# Side-chain edits at the interface of a minibinder and an MpsC domain

The starting design was a 65-residue minibinder that laid its first and third helices against a bacterial Na+-translocating membrane potential-generating system MpsC domain-containing protein. All structures here were modelled, and every effect on binding is a prediction rather than a measurement.

Target sequence: MTEKTKGQIEAEISEAVIKFEKEFMGRGPLETKSYIIDDMVLVRLKNVLTQAELKLADIHEHKDGRELVKRIRIALLEQGRPLLEKAVEKILRIKVKSLHTDISTVTGERIILFTLVSAPGIYLDKN

Starting design: QLGEFDSDRPFDHAQGRGVIDEIKSFVKKVFGSDKYFDALENVKTRRQFIELLDEIIEAAVKKLQ

In silico complex, binder last:
């Protein structure tokens, strides 16, 4: 079995998260970057909101639209959390302990932070 | 590769009760009516829910502009 580098594993995670956003959340991001940091994985996804969602959030100064967009999108992710965590666990072969997420309605960026039950091996990128 | 995150999965109304209720509250606030309530309760798939949500938000934007 060939070893995968840290960068290759990070790219696999990014691809899984992009697919989740496109197929499960209804819209794929423009760019995704994933970082394995000790026992955590940080994923940044750009442009995960539709134009209508961005417009509604821009009006929110007079209405509650911004908070609704955030709440709905986070709640939809929570409904798919088992599928997303399973995909990450398959790539890393390490169980996910927790998932944390938020969206900026100013930028349309989502962050997802996975915490793991243990750190991936030190050979992912270097000793 | 295909199908792991398939949006044609049934929409789980029990799990989604909180989200549905928040959208209903928003709809009442913006449109002053129960518009979309029946559609929300009758979505069958996750794809249908997401499409309906997009429709509701677009209509709300037009109303609130």
């Amino acid at each position: 079995m060939t070893e995968k580098t840290k960068g290759q594993i990070e790219a696999e995670i990014s691809e899984a998260v992009i697919k989740f956003e496109k197929e499960f959340m209804g819209r794929g991001p423009l760019e995704t970057k994933s970082y394995i940091i000790d026992d955590m994985v940080l994923v940044r996804l750009k442009n995960v909101l539709t134009q209508a969602e961005l417009k509604l959030a821009d009006i929110h100064e007079h209405k509650d639209g911004r908070e609704l967009v955030k709440r709905i999108r986070i709640a939809l992710l929570e409904q798919g959390r088992p599928l997303l965590e399973k995909a990450v666990e398959k790539i890393l072969r390490i169980k996910v302990k927790s998932l944390h997420t938020d969206i900026s309605t100013v930028t349309g960026e989502r962050i997802i932070l996975f915490t793991l039950v243990s750190a991936p091996g030190i050979y992912l990128d270097k000793n | 590769q295909l199908g792991e995150f398939d949006s044609d999965r049934p929409f789980d109304h029990a799990q989604g009760r909180g989200v549905i209720d928040e959208i209903k509250s928003f709809v009442k606030k913006v449109f002053g009516s129960d518009k979309y309530f029946d559609a929300l309760e009758n979505v069958k798939t996750r794809r249908q829910f997401i499409e309906l949500l997009d429709e509701i938000i677009e209509a709300a934007v037009k109303k609130l502009q």

The binder's helix 1 followed the target helix carrying Leu68, Arg71 and Ile72. Its helix 3 ran from Phe24 and Leu76 of the target toward Ala52 and Leu56, while its N-terminal loop reached the target's Phe20 and Leu83.

## The two helices and the adjoining loop

Round 1 introduced I23V/I57R, where the binder's Ile23 had touched target Ile72 and its Ile57 had rested against target Ala52, Glu53 and Leu56. The variant was predicted to bind far worse and could not be placed reliably on the target. A long, charged side chain may have fitted poorly near target Leu56, although the shorter valine could also have contributed.

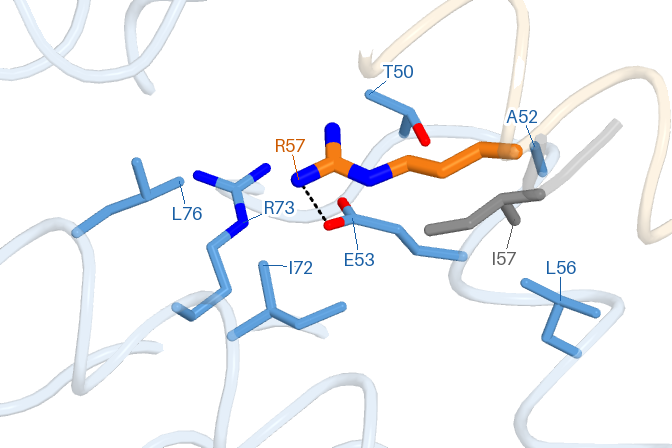
I57R near target Ala52, Glu53 and Leu56, with the old side chain gray, the new one orange and target residues blue. Throughout, dashed lines are the polar contacts of just the one model drawn; some don't hold up in repeat predictions, and the text doesn't count them.

In round 2, S7Y/V61G replaced a serine hydrogen-bonded to the backbone of target Glu23 and a valine lying against target Ala52, Lys55 and Leu56. Computed binding went down. The tyrosine met target Glu23 and Gly26 and made a backbone hydrogen bond, but the glycine only grazed target Leu56 and Ile59. Lost nonpolar contact and glycine's low helix propensity were plausible causes.

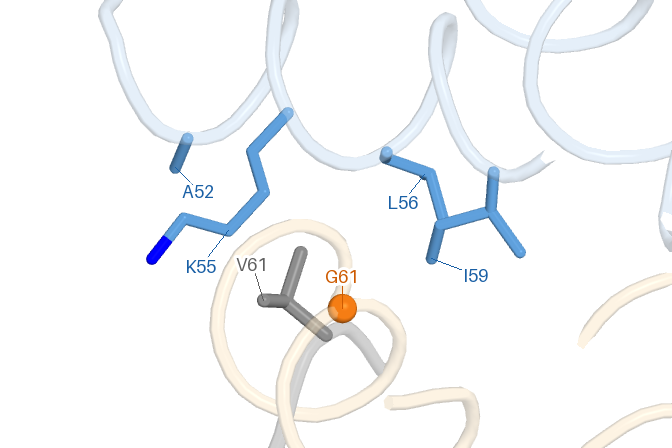
V61G beside target Ala52, Lys55, Leu56 and Ile59.

Round 3 tested F49D, at a ring that leaned on target Leu76. The edit was predicted to destabilize the complex. The aspartate found no lasting partner, and binder Lys29 lost its salt bridge to target Asp64. A short carboxylate was probably a poor cover for the hydrophobic leucine.

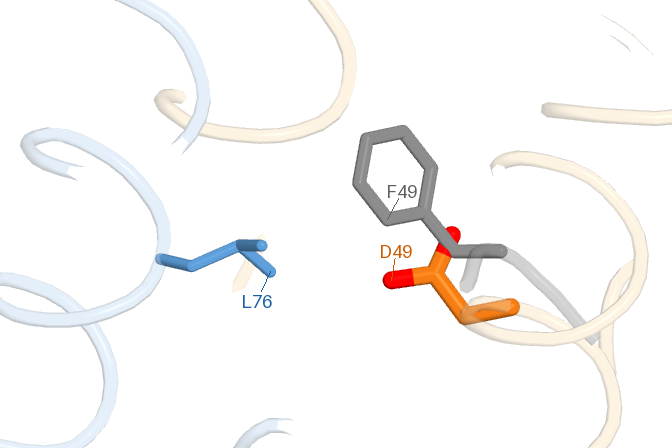
F49D opposite target Leu76.

Round 4 combined Q15N/E22Q; the glutamine had contacted target Gln79, and the glutamate had formed a salt bridge with target Arg71. The modelled interaction was essentially unchanged. Both contacts faded, while binder Asp54 gained a salt bridge to target Arg27. Either the original contacts contributed little or the new one compensated.

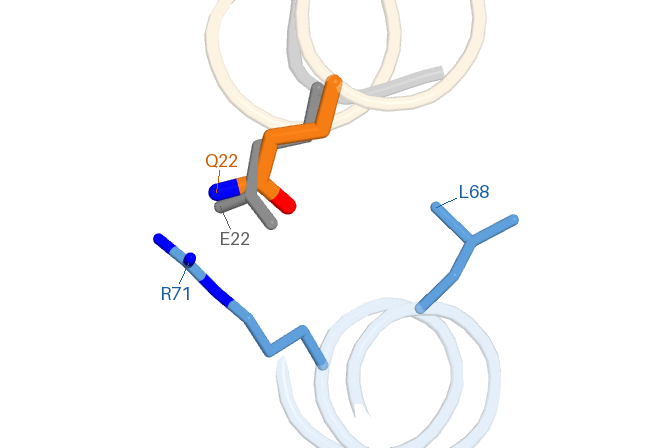
E22Q with target Leu68 and Arg71.

In round 5, L2N/F26V altered a leucine that skimmed target Lys19 and Glu23 and a phenylalanine spanning target Leu56 and Leu68. The modelled interaction got weaker. The asparagine remained peripheral, and the valine retained only target Leu68, suggesting that a large side chain was needed to bridge the two leucines.

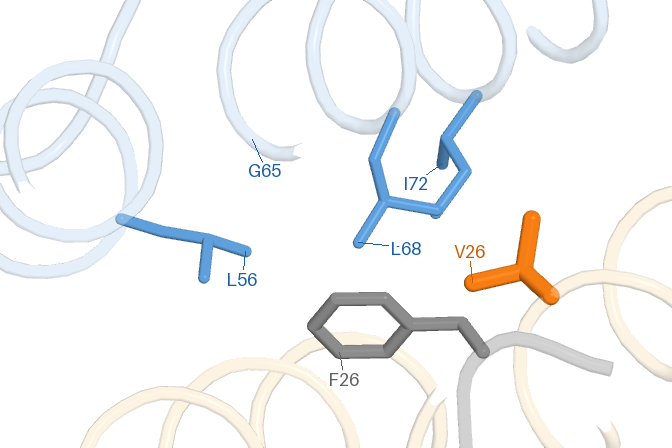
F26V among target Leu56, Gly65, Leu68 and Ile72.

Round 6, D54E, lengthened an aspartate that sat near the like charge of target Glu53. Computed binding held level. The glutamate reached target Thr50, and binder Leu64 met target His62, but exchanging one acid for another apparently mattered little here.

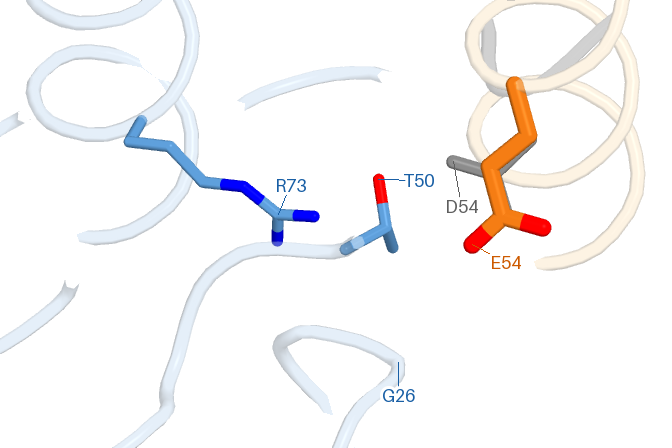
D54E near target Gly26, Thr50 and Arg73.

Round 7 applied R9A/E22L to the binder's partners for target Leu83 and Arg71, respectively. The pair was computed to be neutral. The alanine lost contact, whereas the leucine lay along target Leu68 and Arg71, where nonpolar packing may have substituted for the salt bridge. The starting design remained the best design so far.

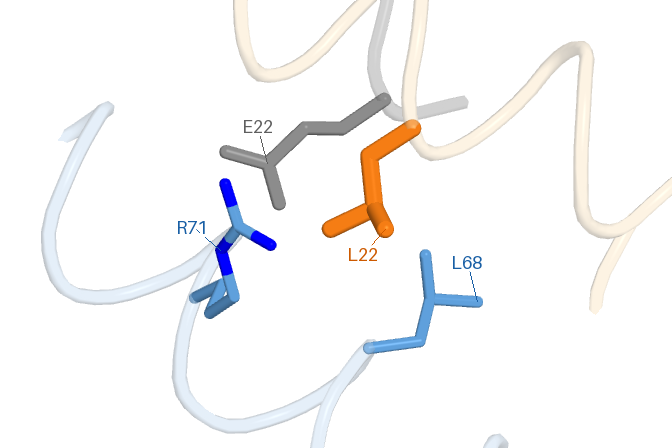
E22L alongside target Leu68 and Arg71.

## Helix 3 and the ends of the chain

In round 8, I50T/L64R changed an isoleucine set against target Met25 and Gly26 and a leucine at the fringe of target Leu56 and Ile59. The result was computed to be unfavorable. The arginine gained a salt bridge to target Glu61 and a hydrogen bond to target His62, but the threonine scarcely reached the isoleucine's former partners. New polar contacts at the rim may not have repaid the lost packing.

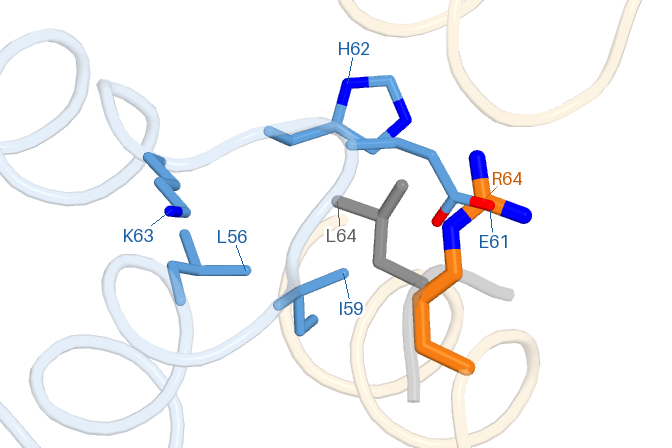
L64R near target Ile59, Glu61 and His62.

Round 9 tested R46F/L64V. The arginine had touched target Phe24 and hydrogen-bonded to target Gln79 and the backbones of Phe24 and Leu76; the leucine had brushed target Leu56 and Ile59. The variant was predicted to bind worse. The new ring met target Phe24 and Gln79 without those bonds, the valine touched target Ile59, and binder Ile50 lost target Gly26. The rigid ring may have fitted awkwardly, but its effect was not separated from the valine's.

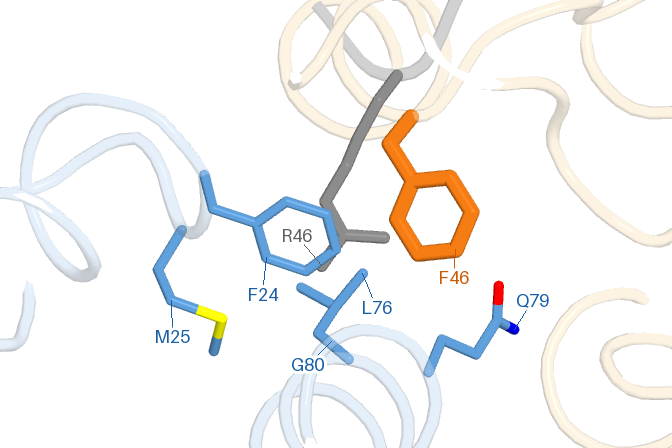
R46F among target Phe24, Met25, Leu76 and Gln79.

Round 10, Q1W/L64D, edited a glutamine loosely associated with target Lys19 and the same leucine near target Leu56 and Ile59. Computed binding fell. The tryptophan reached target Lys90, and the aspartate lay against target Ile59, a nonpolar neighbour that probably suited its charge poorly.

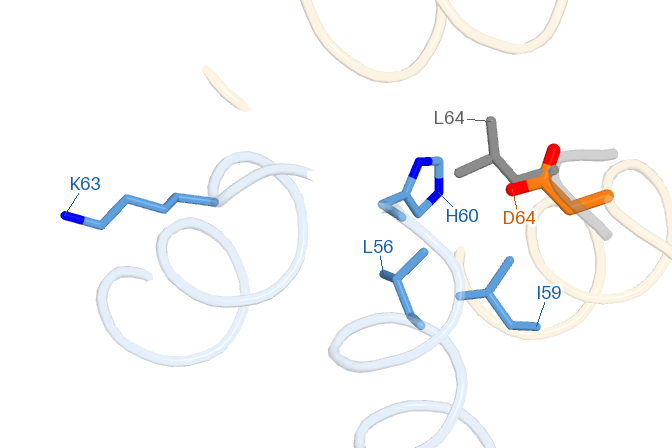
L64D with target Leu56, Ile59, His60 and Lys63.

In round 11, G3S added a side chain to a loop residue in only glancing contact with target Lys19. Predicted binding stayed about the same. The serine made no persistent contact, consistent with a position outside the working interface.

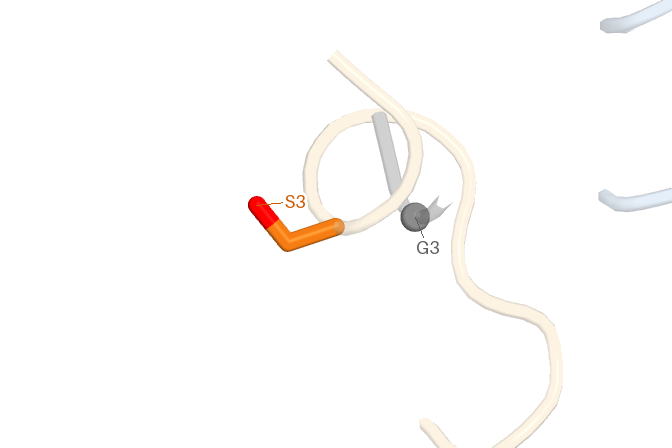
G3S, with no target residue close enough to be drawn.

Round 12 introduced F5W/Q65F. The phenylalanine had nestled among target Lys19, Phe20, Leu83 and Ala87, and the glutamine had just reached target Ile59. Together the edits were predicted to destabilize the complex. The tryptophan exchanged target Lys19 for Phe24, the new terminal ring met target Lys55 and Ile59, and binder Arg9 lost target Leu83. These contacts did not readily explain the decline.

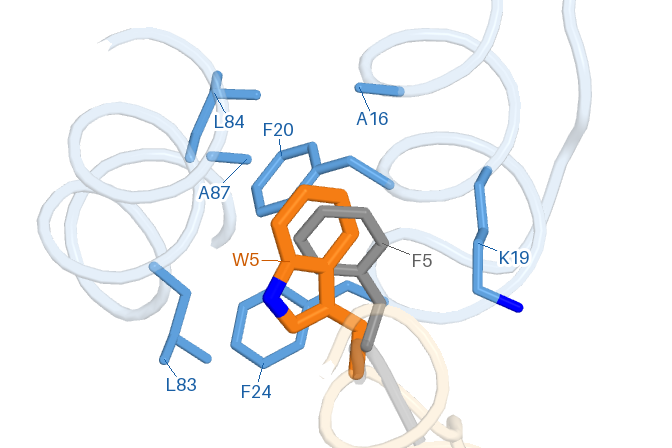
F5W among target Phe20, Phe24, Leu83 and Ala87.

Round 13 returned with D54H to the aspartate near target Glu53, and the modelled interaction got weaker. The histidine touched target Thr50, as glutamate had done without penalty, so the contacts alone gave no explanation. An acid may be better suited to the neighbourhood of target Arg73.

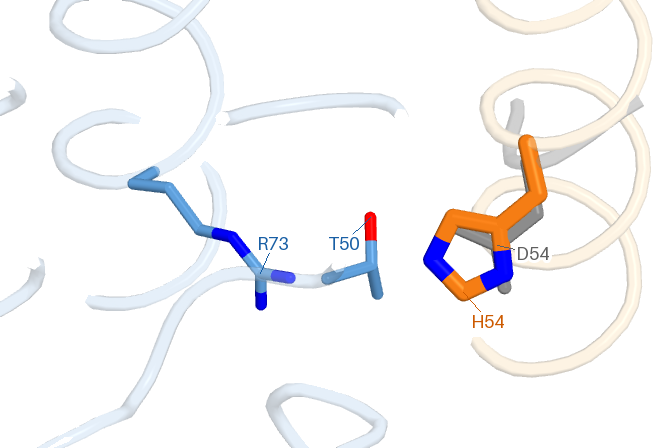
D54H near target Thr50 and Arg73.

In round 14, F11S/V61K replaced a ring in marginal contact with target Gln79 and the valine seated on target Ala52, Lys55 and Leu56. Computed binding dropped steeply, and no dependable bound arrangement emerged. The new lysine may have been repelled by target Lys55, or removing the ring may have unsettled the binder's loop.

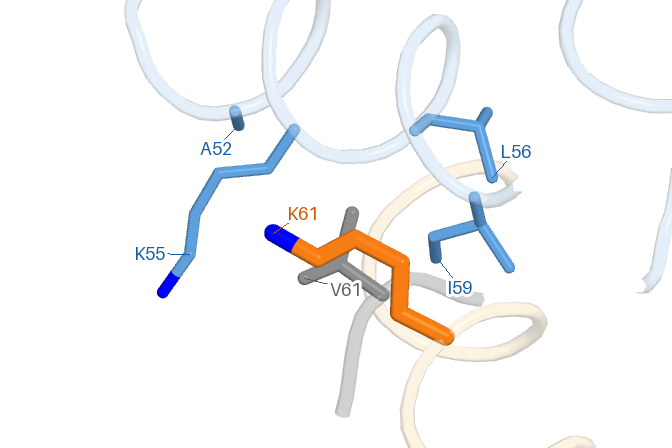
V61K beside target Ala52, Lys55, Leu56 and Ile59.

Round 15 tested F5V, shrinking the residue that contacted target Lys19, Phe20, Leu83 and Ala87. The edit was computed to make little difference. The valine settled against target Glu23 and Phe24 instead, suggesting that the loop could find alternative packing. No edit had yet been carried forward.

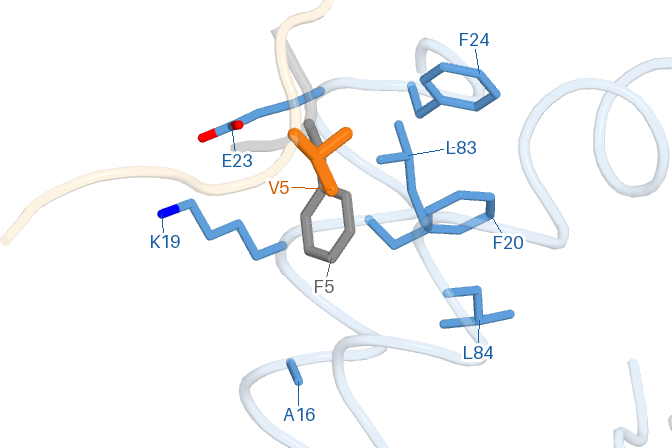
F5V near target Phe20, Glu23, Phe24 and Leu83.

Round 16, R46I, replaced the arginine that hydrogen-bonded to target Gln79 and the backbones of target Phe24 and Leu76. The variant was predicted to bind far better and became the best design so far. The isoleucine lay against target Phe24 and Gln79. Around it, binder Ser7 gained contact with target Phe24, binder Ile50 reached target Leu76, and binder Gln15 hydrogen-bonded to target Gln79. The close approach of binder Asp54 to target Glu53 also disappeared.

A compact, branched side chain probably suited this largely nonpolar site, avoiding the cost of burying a charge and letting its neighbours settle. The unfavorable prediction in round 9 hinted that shape mattered as well as hydrophobicity, although that variant carried a second edit.

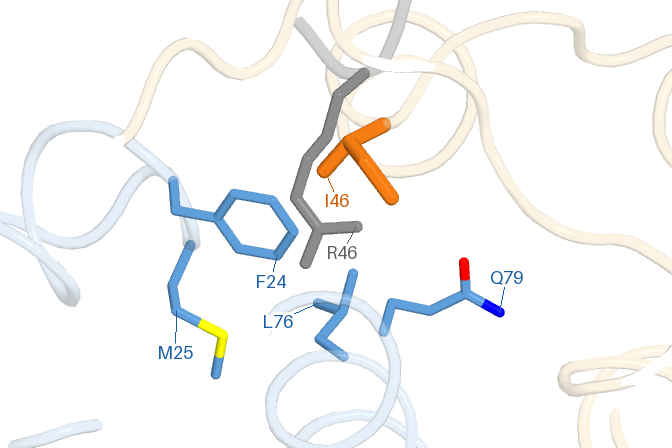
R46I among target Phe24, Met25, Leu76 and Gln79.

## Around the target's Arg71 and Ile72

With R46I in place, round 17 applied I23N to the isoleucine resting on target Ile72. The edit was computed to be unfavorable. The asparagine made only faint contact with target Leu68 and Ile72, and its polar amide was probably a poor match for these aliphatic side chains.

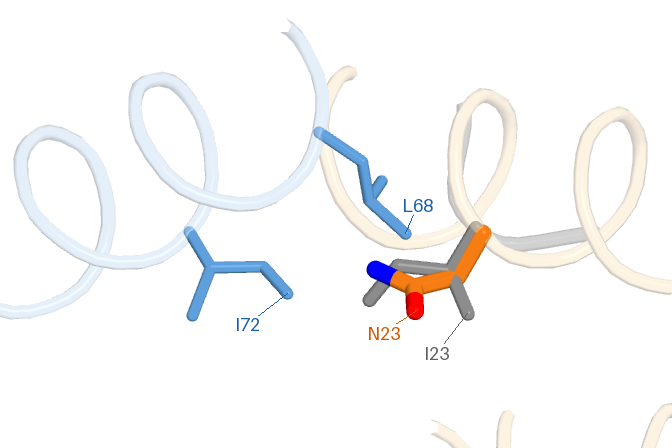
I23N opposite target Leu68 and Ile72.

Round 18 added L53T/D54E to the R46I design, in which the leucine touched target Ile72 and the aspartate had no regular partner. The modelled interaction got stronger, and both edits were carried forward. The threonine kept contact with target Ile72, which binder Phe49 now also reached, while the glutamate remained unengaged. The smaller threonine may have made room for that ring. D54E had been neutral alone, but in a different background, so neither edit could be given sole credit.

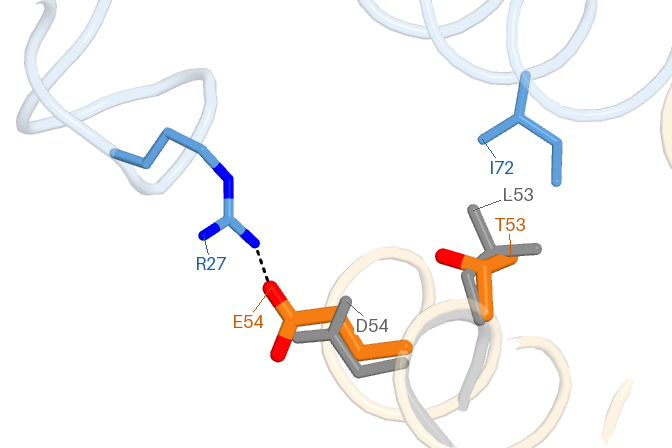
L53T/D54E with target Arg27 and Ile72.

In round 19, E22S/K28Y changed the glutamate paired with target Arg71 and a lysine with no sustained target contact. Computed binding was about the same, and the edits were not retained. The tyrosine stayed clear of the target, and the serine hydrogen-bonded to target Arg71, again suggesting that the salt bridge was replaceable.

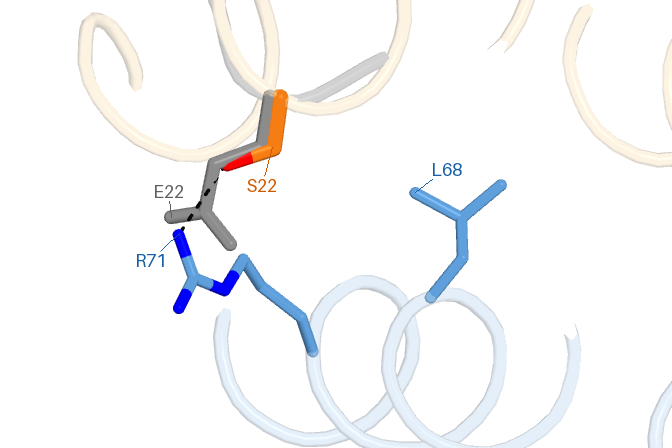
E22S beside target Leu68 and Arg71.

## The interface as a whole

The best design overall came from round 18. It carried R46I/L53T/D54E and was predicted to bind far better than the starting design, with a confidently modelled interface.

Final design: QLGEFDSDRPFDHAQGRGVIDEIKSFVKKVFGSDKYFDALENVKTIRQFIELTEEIIEAAVKKLQ

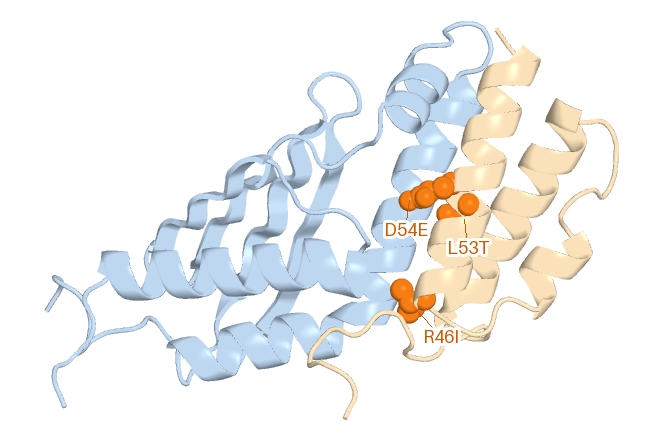
The whole final complex, with the target pale blue, the binder pale orange and the side chains that differ from the start as orange spheres.

The predictions favor a largely nonpolar binder face across the target's Phe24, Leu76, Ile72, Leu68 and Leu56. The clearest preferences came from single edits to the binder: isoleucine over arginine at position 46, phenylalanine over aspartate at 49, and isoleucine over asparagine at 23. Paired edits, less conclusively, support keeping the binder's large Phe26 and its branched Ile50, Ile57 and Val61. Threonine at binder position 53 is favored together with glutamate at 54.

The predictions disfavor charged or polar replacements for those hydrophobic residues, glycine at binder position 61 and histidine at 54. Phenylalanine at 46 and replacements for binder Leu64 appeared only in unfavorable pairs and warrant caution. Binder positions 3, 9, 15, 22 and 28 tolerated the edits tried, and position 5 accepted valine. On this target, added bulk or salt bridges at the margins are expected to matter less than closely fitting side chains along the hydrophobic centre.